The target is a transcriptional regulator-like protein from Paenibacillaceae.

Target sequence: MADDFGVEEISDHLGISCSYFSLLFKQHYNETFLEYLTRQRMELAKSLLVMTDKSITQIGKRAGYSERWYFTRVFYKYTGMAPTEYRDKHMEISERRDHHHAST

Starting antibody Fv, numbered sequentially along each chain: VH: EVQLVESGGGLVQPGGSLRLSCAASGFTFSKHVMNWVRQAPGKGLEWVGQIYKDGDIITTHYAESVKGRFTISRDDSKNSLYLQMNSLKTEDTAVYYCARFDLDPTKPHYWGQGTTVTVSS VL: DIVMTQTPLSLSVTPGQPASISCKSSQSLLDIHGITFLNWVLQKPGQSPQRLIYEASNRDSGVPDRFSGSGSGTDFTLKISRVEAEDVGVYYCMQDMMTYTFGQGTKLEIK

Predicted complex (target, then binder):
């Protein structure tokens, strides 16, 4: 199940139409609100993958995606790799840095 | 050298039960989503269900046509996937494939050779 | 469940000629992030299925460039620019948006 925290919810809170909110956001920030929100969610996911040992499902939920399979597909679209692959790559880099630092 | 080998197919009467197995090798079985797909004689492919593990939590999903009658399980220590089929119907007659469909869309799909289940009186 | 409908169900092609297979889904396979959840799968005679195309238009590794996929939303097409003898088999479109659903299959034969 895709979890699209939406323009509708924000627009309803602000008392304006979805179309008008989207127009204002695009004009002011030069990107859609969905683009902005997704970028923030993916940055949070990257941080959690590197800094914690939380499961992919837990990280997906924290980033606003109720299903691991959908989170994985969105994450792949934005980063070019699966969440597990991203974690493994950054663990390798961190382990290499720590090993090198500890050896010196 | 991913290998998936199904077994346990056979002839069974309507209303009966059968358990299929899939032996996996050549990959870290516990880290992958596993699927069952079937193909009735002269017909197309039909997804049956999937199972995956995330930490200690096991999640399954089933096609509506088998929900409540079929149960997917796995034993990661034996690299084995299972399909328990109960209340079998003639329309369940098919070749049953064990399949690994990775969540990363760039990874290949892997399929076993299939095992045949025949439900007839 | 998402219903996948293929046309034609059978296709007979002279070697070297093009082939085209259509697939329609009962609902859009394009999500809000621009991901298209459509795959093409080939089952050659006596073999297990193999995926050819993912996300409507991306060829899997080792798939010849005479295979191309296109389409968006609900309407998708697989094209083979020049059919070869090794291309015989049954072609399925497959959605992977809400679990998995296959089309009925299109049998490709050489005449």

All structures and binding outcomes described here are computational predictions, and none comes from an assay.

The first design combines heavy-chain D54S with light-chain I32G and ranks far worse than the start, which remains the incumbent. Heavy-chain D54 hydrogen-bonds to target S55 and T57 and forms a salt bridge with target R68, while light-chain I32 rests against target L34. Serine lacks the charge and glycine the side chain, so either swap could contribute, but the variant cannot be placed reliably on the target.

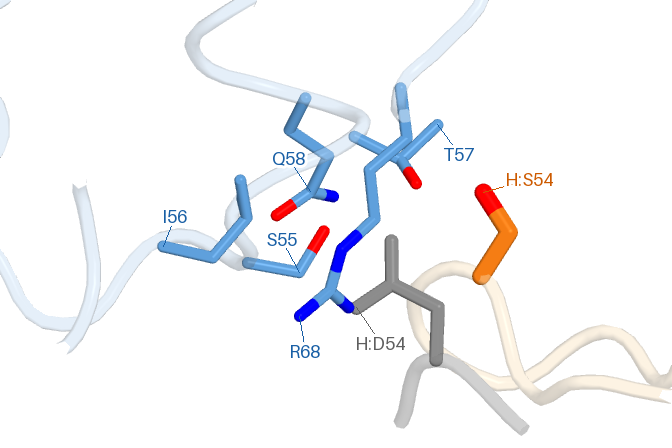
Heavy-chain D54S, laid onto the earlier pose near target S55, T57 and R68, with the old side chain gray, the new one orange and target residues blue. Dashes in these pictures mark polar contacts in a single prediction; the discussion ignores those that don't recur across predictions.

With heavy-chain D104T alone, predicted affinity is higher. The aspartate touches target Y76 and A82 but sits near the like charge of target E85. Threonine keeps the tyrosine contact and is neutral, which probably relieves repulsion. This design becomes the incumbent.

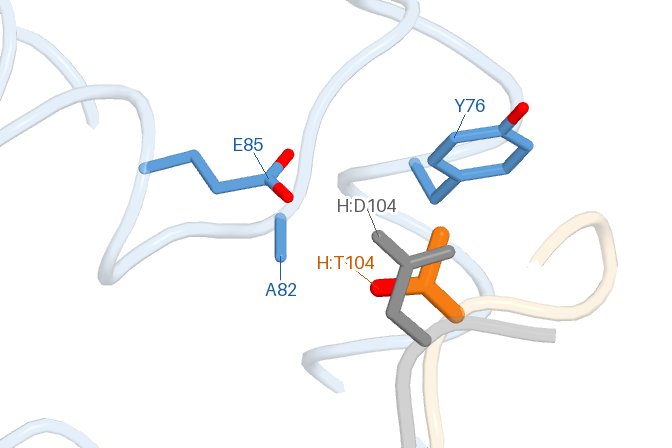
Heavy-chain D104T beside target Y76, A82 and E85.

Light-chain D31I, H33A and I35V together make binding far less likely, by the model, and are dropped. In the incumbent, these CDR-L1 residues cover target T38, Y70, R73, V74 and K77, with hydrogen bonds to Y70 and K77. No dependable pose emerges for the variant. Removing a hydrogen-bonding group while shrinking two side chains plausibly leaves this surface poorly covered.

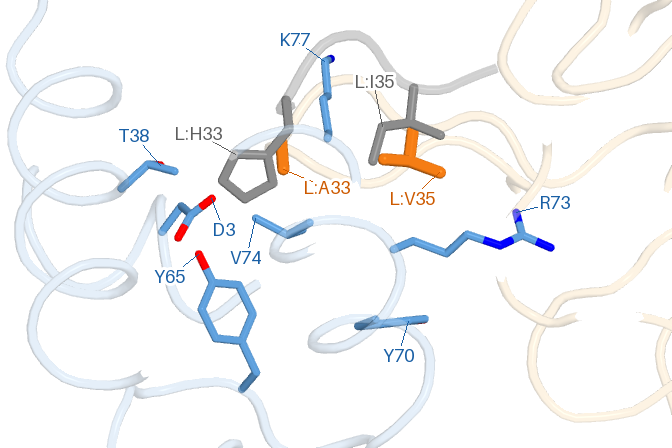
Light-chain H33A and I35V with target T38, Y70, R73, V74 and K77.

Light-chain D96F is predicted to destabilize the complex, so the incumbent stands. The CDR-L3 aspartate forms a salt bridge with target R73, whereas phenylalanine only grazes target W69. Heavy-chain T106 also loses its packing against target Y76. The added ring apparently cannot compensate for the lost charge pair.

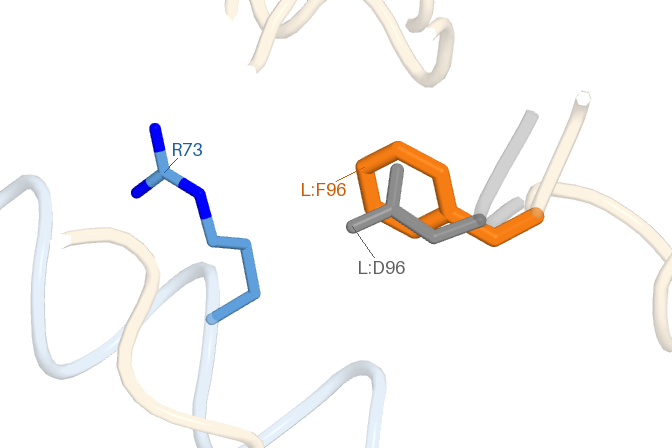
Light-chain D96F next to target R73.

Pairing heavy-chain G55P with L103Y strengthens the modelled interaction, and both swaps are carried forward. In CDR-H2, proline sits against target S55, which glycine hardly reaches. In CDR-H3, tyrosine retains leucine's contacts with target W69 and T72, and a backbone hydrogen bond to target R73 appears. Light-chain M97 and M98 also come into contact with target W69. Closer packing may explain the gain, though neither swap can be credited alone.

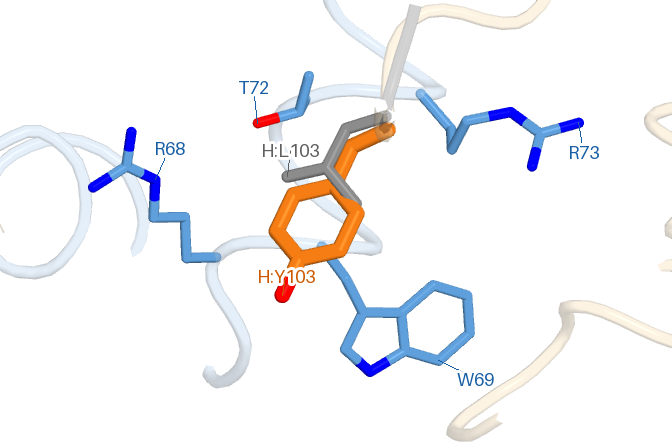
Heavy-chain L103Y among target R68, W69, T72 and R73.

The design carrying light-chain H33W, D96T and M98Q ranks far worse and is set aside. In the incumbent, the histidine lies against target T38, Y70 and V74, the aspartate pairs with target R73, and the methionine touches target W69. The variant's placement is too uncertain to assign contacts. Loss of the charge is a likely contributor, as with light-chain D96F, and tryptophan may be too bulky for the histidine's site.

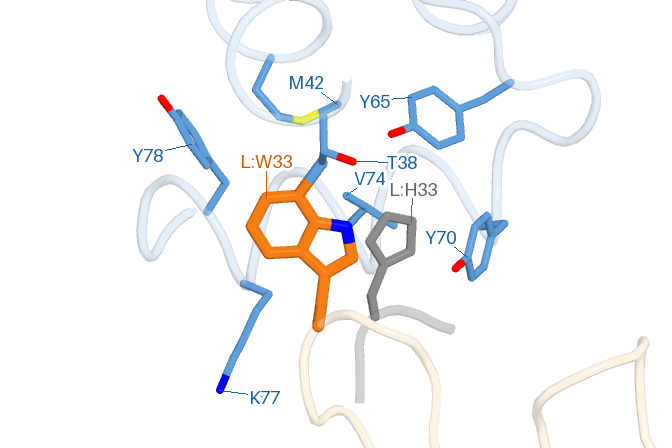
Light-chain H33W with target T38, Y65, Y70, V74 and K77.

Heavy-chain Y103H with light-chain I32M and I35Q gives much lower predicted affinity, leaving the incumbent in place. Histidine preserves the tyrosine's contacts, and methionine keeps target L34 while adding target D3. Glutamine still touches target R73 and K77 but loses target V74. A polar side chain may suit that valine poorly, but light-chain H33 gains contacts, and these modest changes do not explain so large a drop.

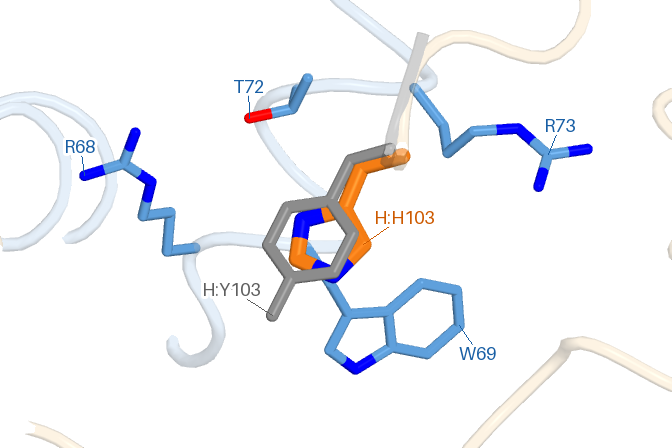
Heavy-chain Y103H beside target R68, W69, T72 and R73.

When heavy-chain T106N is combined with light-chain D31L and I32F, the modelled interaction gets far weaker, and none of the swaps is kept. The original residues hydrogen-bond to target Y76, hydrogen-bond to target Y70 and touch target L34, respectively. The variant adopts a different pose, with leucine against target S47, L48 and M51 and no persistent contact from the other two residues. Losing both bonds to the tyrosines may undermine the original arrangement.

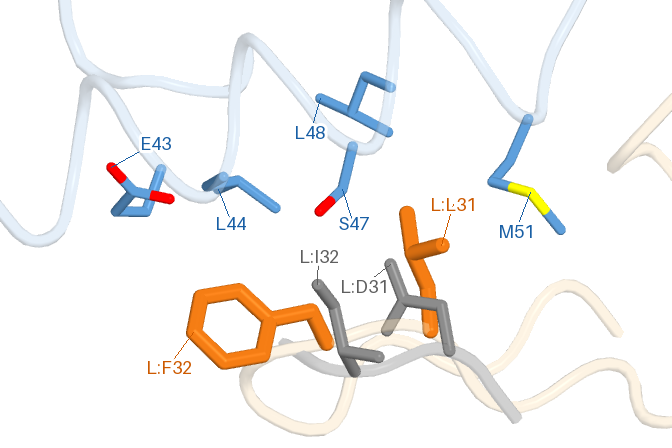
Light-chain D31L and I32F near target S47, L48 and M51, with the old binder laid onto the new pose.

A design with heavy-chain V33D and Y103L plus light-chain M98G ranks better and becomes the incumbent. The CDR-H1 valine has no lasting contact, but aspartate there forms a salt bridge with target R68, which heavy-chain D54 gives up. Leucine keeps the packing against target W69 and T72 and the backbone bond to target R73, so these do not require tyrosine. Glycine leaves only a slight contact with target W69. The new charge pair is a plausible source of the gain, although no variant isolates it.

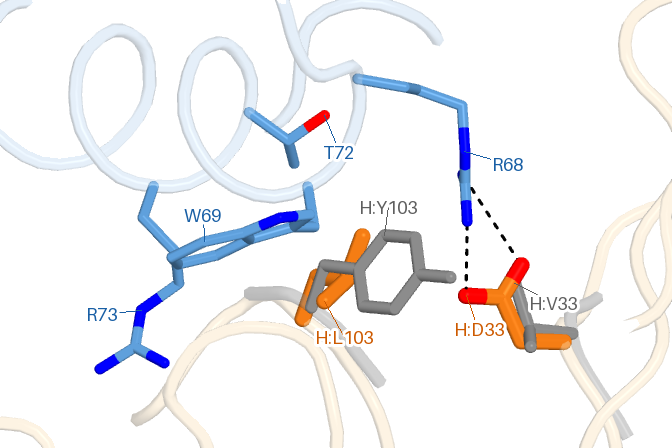
Heavy-chain Y103L and V33D with target R68, W69, T72 and R73.

Heavy-chain K107E and light-chain I32K leave predicted affinity about the same, and the incumbent is retained. The heavy-chain swap removes a salt bridge with target E85. The new light-chain lysine keeps target L34, loses target D3 and D4, and lies near the positive charge of target R41. Both changes look unfavorable, so the contacts do not account for the level result.

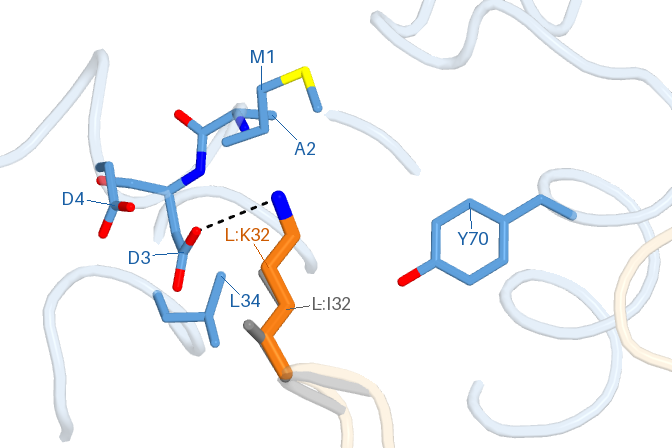
Light-chain I32K near target D3, D4 and L34.

With heavy-chain D54M and light-chain F37Y, the antibody is less likely to bind, by the model, and neither swap is adopted. The aspartate hydrogen-bonds to the backbone of target I56 and T57 and to the T57 side chain, whereas methionine merely brushes target S55, I56 and R68. Tyrosine keeps phenylalanine's contacts with target W69 and R73 but loses target Y70. The missing hydrogen bonds probably matter, though reduced aromatic packing could also contribute.

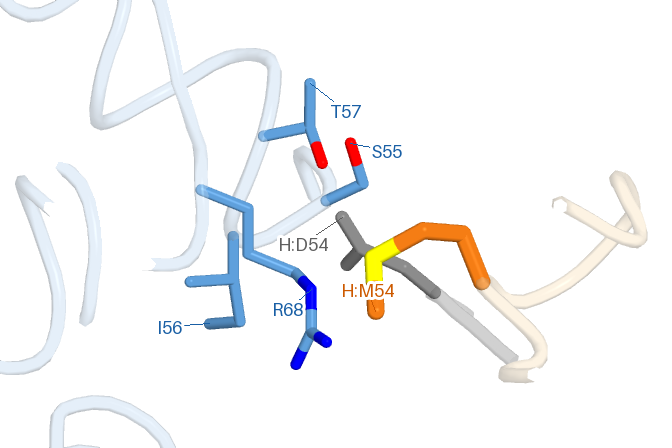
Heavy-chain D54M beside target S55, I56, T57 and R68.

The combination of heavy-chain P55G and light-chain I32P ranks about level with the incumbent and does not replace it. Glycine loosens the contact with target S55, and heavy-chain D54 loses packing against target S55 and I56. The light-chain proline only skims target L34 and Y70, where isoleucine meets target D3, D4 and L34. New contacts from light-chain D31 and M97 to target M1 may compensate, or the lost packing may count for little.

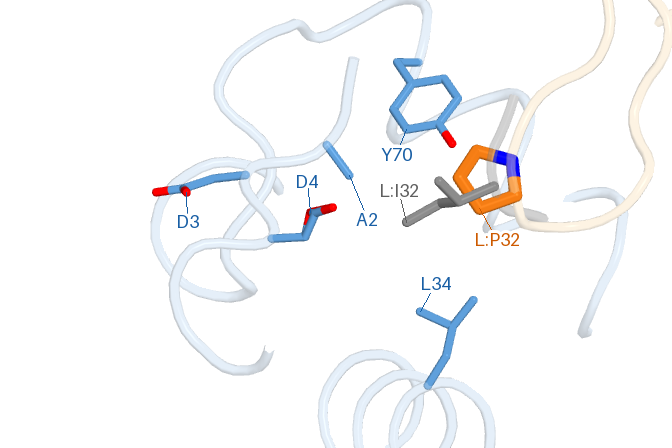
Light-chain I32P with target D3, D4, L34 and Y70.

Heavy-chain L103G with light-chain D31F and M97Q is predicted to destabilize the complex greatly, and the incumbent stays. Glycine retains the backbone bond to target R73 but loses leucine's packing against target W69 and T72. Phenylalanine touches target Y70 and V74 without aspartate's hydrogen bond, while glutamine leaves target W69 and bonds to target Y70. Contacts also shift elsewhere, but removing two nonpolar partners from the target tryptophan is a likely cost.

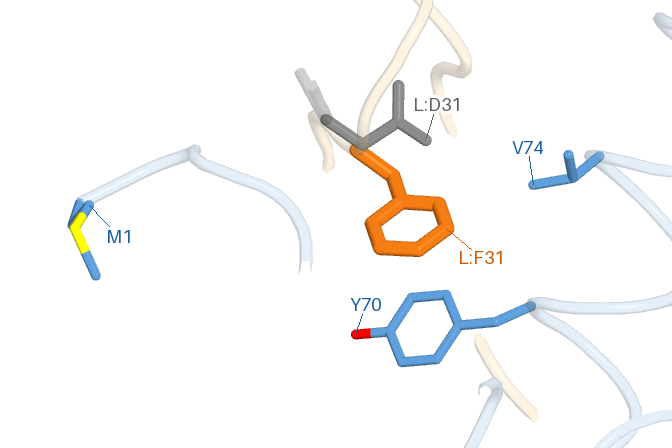
Light-chain D31F near target M1, Y70 and V74.

For heavy-chain T104N with light-chain I35N and G98P, predicted affinity is lower, and the swaps are discarded. The heavy-chain asparagine still meets target Y76, and proline improves contact with target W69. The light-chain asparagine, however, scarcely reaches target R73, V74 and K77, which isoleucine covers. Backbone hydrogen bonds from heavy-chain L103 to target R73 and from light-chain H33 to target K77 also disappear. As with light-chain I35Q, the result suggests that this position prefers a nonpolar side chain, though neither swap is tested alone.

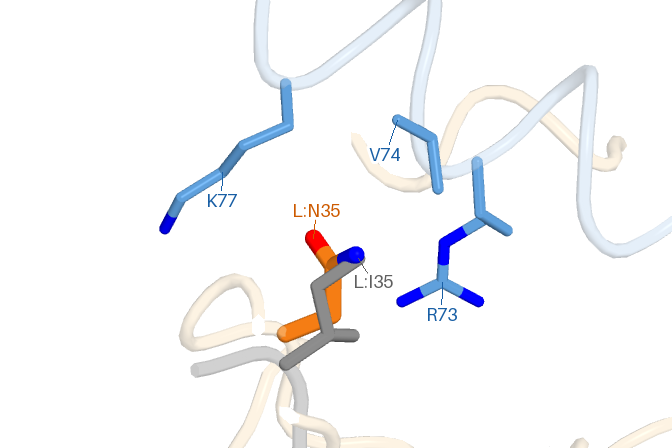
Light-chain I35N beside target R73, V74 and K77.

Heavy-chain T104I leaves the modelled interaction essentially unchanged and is not carried forward. Isoleucine keeps the contact with target Y76 and adds target A82. Since the original aspartate touches both as well, avoiding negative charge here appears to matter more than extra packing.

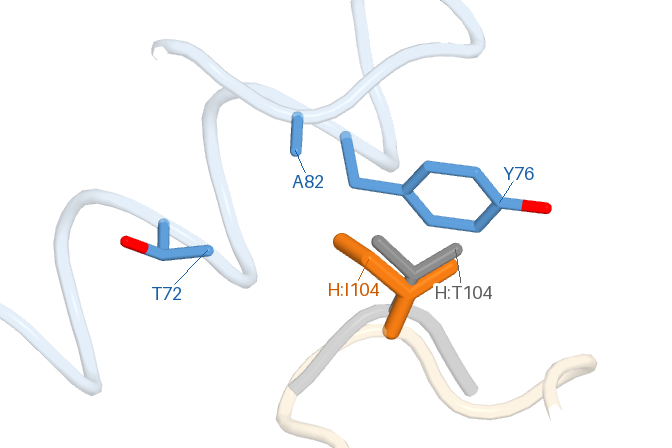
Heavy-chain T104I with target T72, Y76 and A82.

The best design overall carries heavy-chain V33D, G55P and D104T and light-chain M98G, with heavy-chain position 103 back at leucine. It ranks far better than the start, and its interface is predicted with confidence.

Final sequence: VH: EVQLVESGGGLVQPGGSLRLSCAASGFTFSKHDMNWVRQAPGKGLEWVGQIYKDPDIITTHYAESVKGRFTISRDDSKNSLYLQMNSLKTEDTAVYYCARFDLTPTKPHYWGQGTTVTVSS VL: DIVMTQTPLSLSVTPGQPASISCKSSQSLLDIHGITFLNWVLQKPGQSPQRLIYEASNRDSGVPDRFSGSGSGTDFTLKISRVEAEDVGVYYCMQDMGTYTFGQGTKLEIK

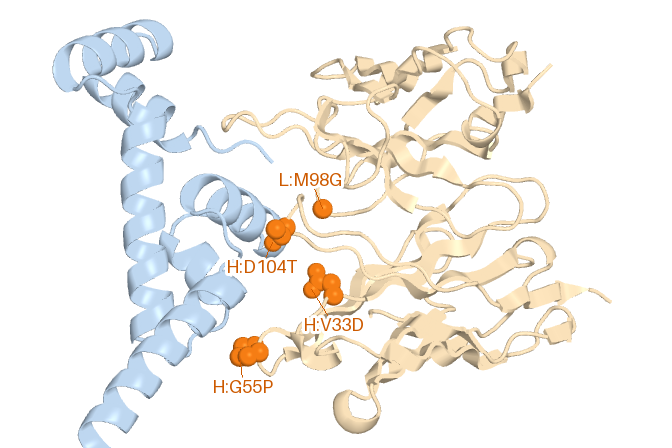
The whole final complex, with the target pale blue, the binder pale orange and side chains that differ from the start as orange spheres.

Against this target, the predictions favor acidic partners for two arginines: heavy-chain D33 for target R68, and light-chain E55 and D96 for target R73. They also favor hydrogen-bonding side chains, with heavy-chain D54 at target I56 and T57, light-chain D31 at target Y70, and heavy-chain T106 at target Y76. Nonpolar packing comes from heavy-chain L103 and light-chain F37 and M97 around target W69, and from heavy-chain P105 against target R73 and Y76. Light-chain H33 and the nonpolar I35 cover target V74 and K77. Most of these preferences are inferred from contacts and combined swaps. Single swaps directly support only aspartate at light-chain 96 and a neutral residue, such as threonine or isoleucine, at heavy-chain 104.

Heavy-chain 55 and 107 and light-chain 32 and 98 appear to tolerate some variation. The predictions argue against negative charge at heavy-chain 104, loss of the aspartates at heavy-chain 54 or light-chain 31 and 96, polar residues at light-chain 35, and stripping the packing that heavy-chain 103 and light-chain 97 give to target W69.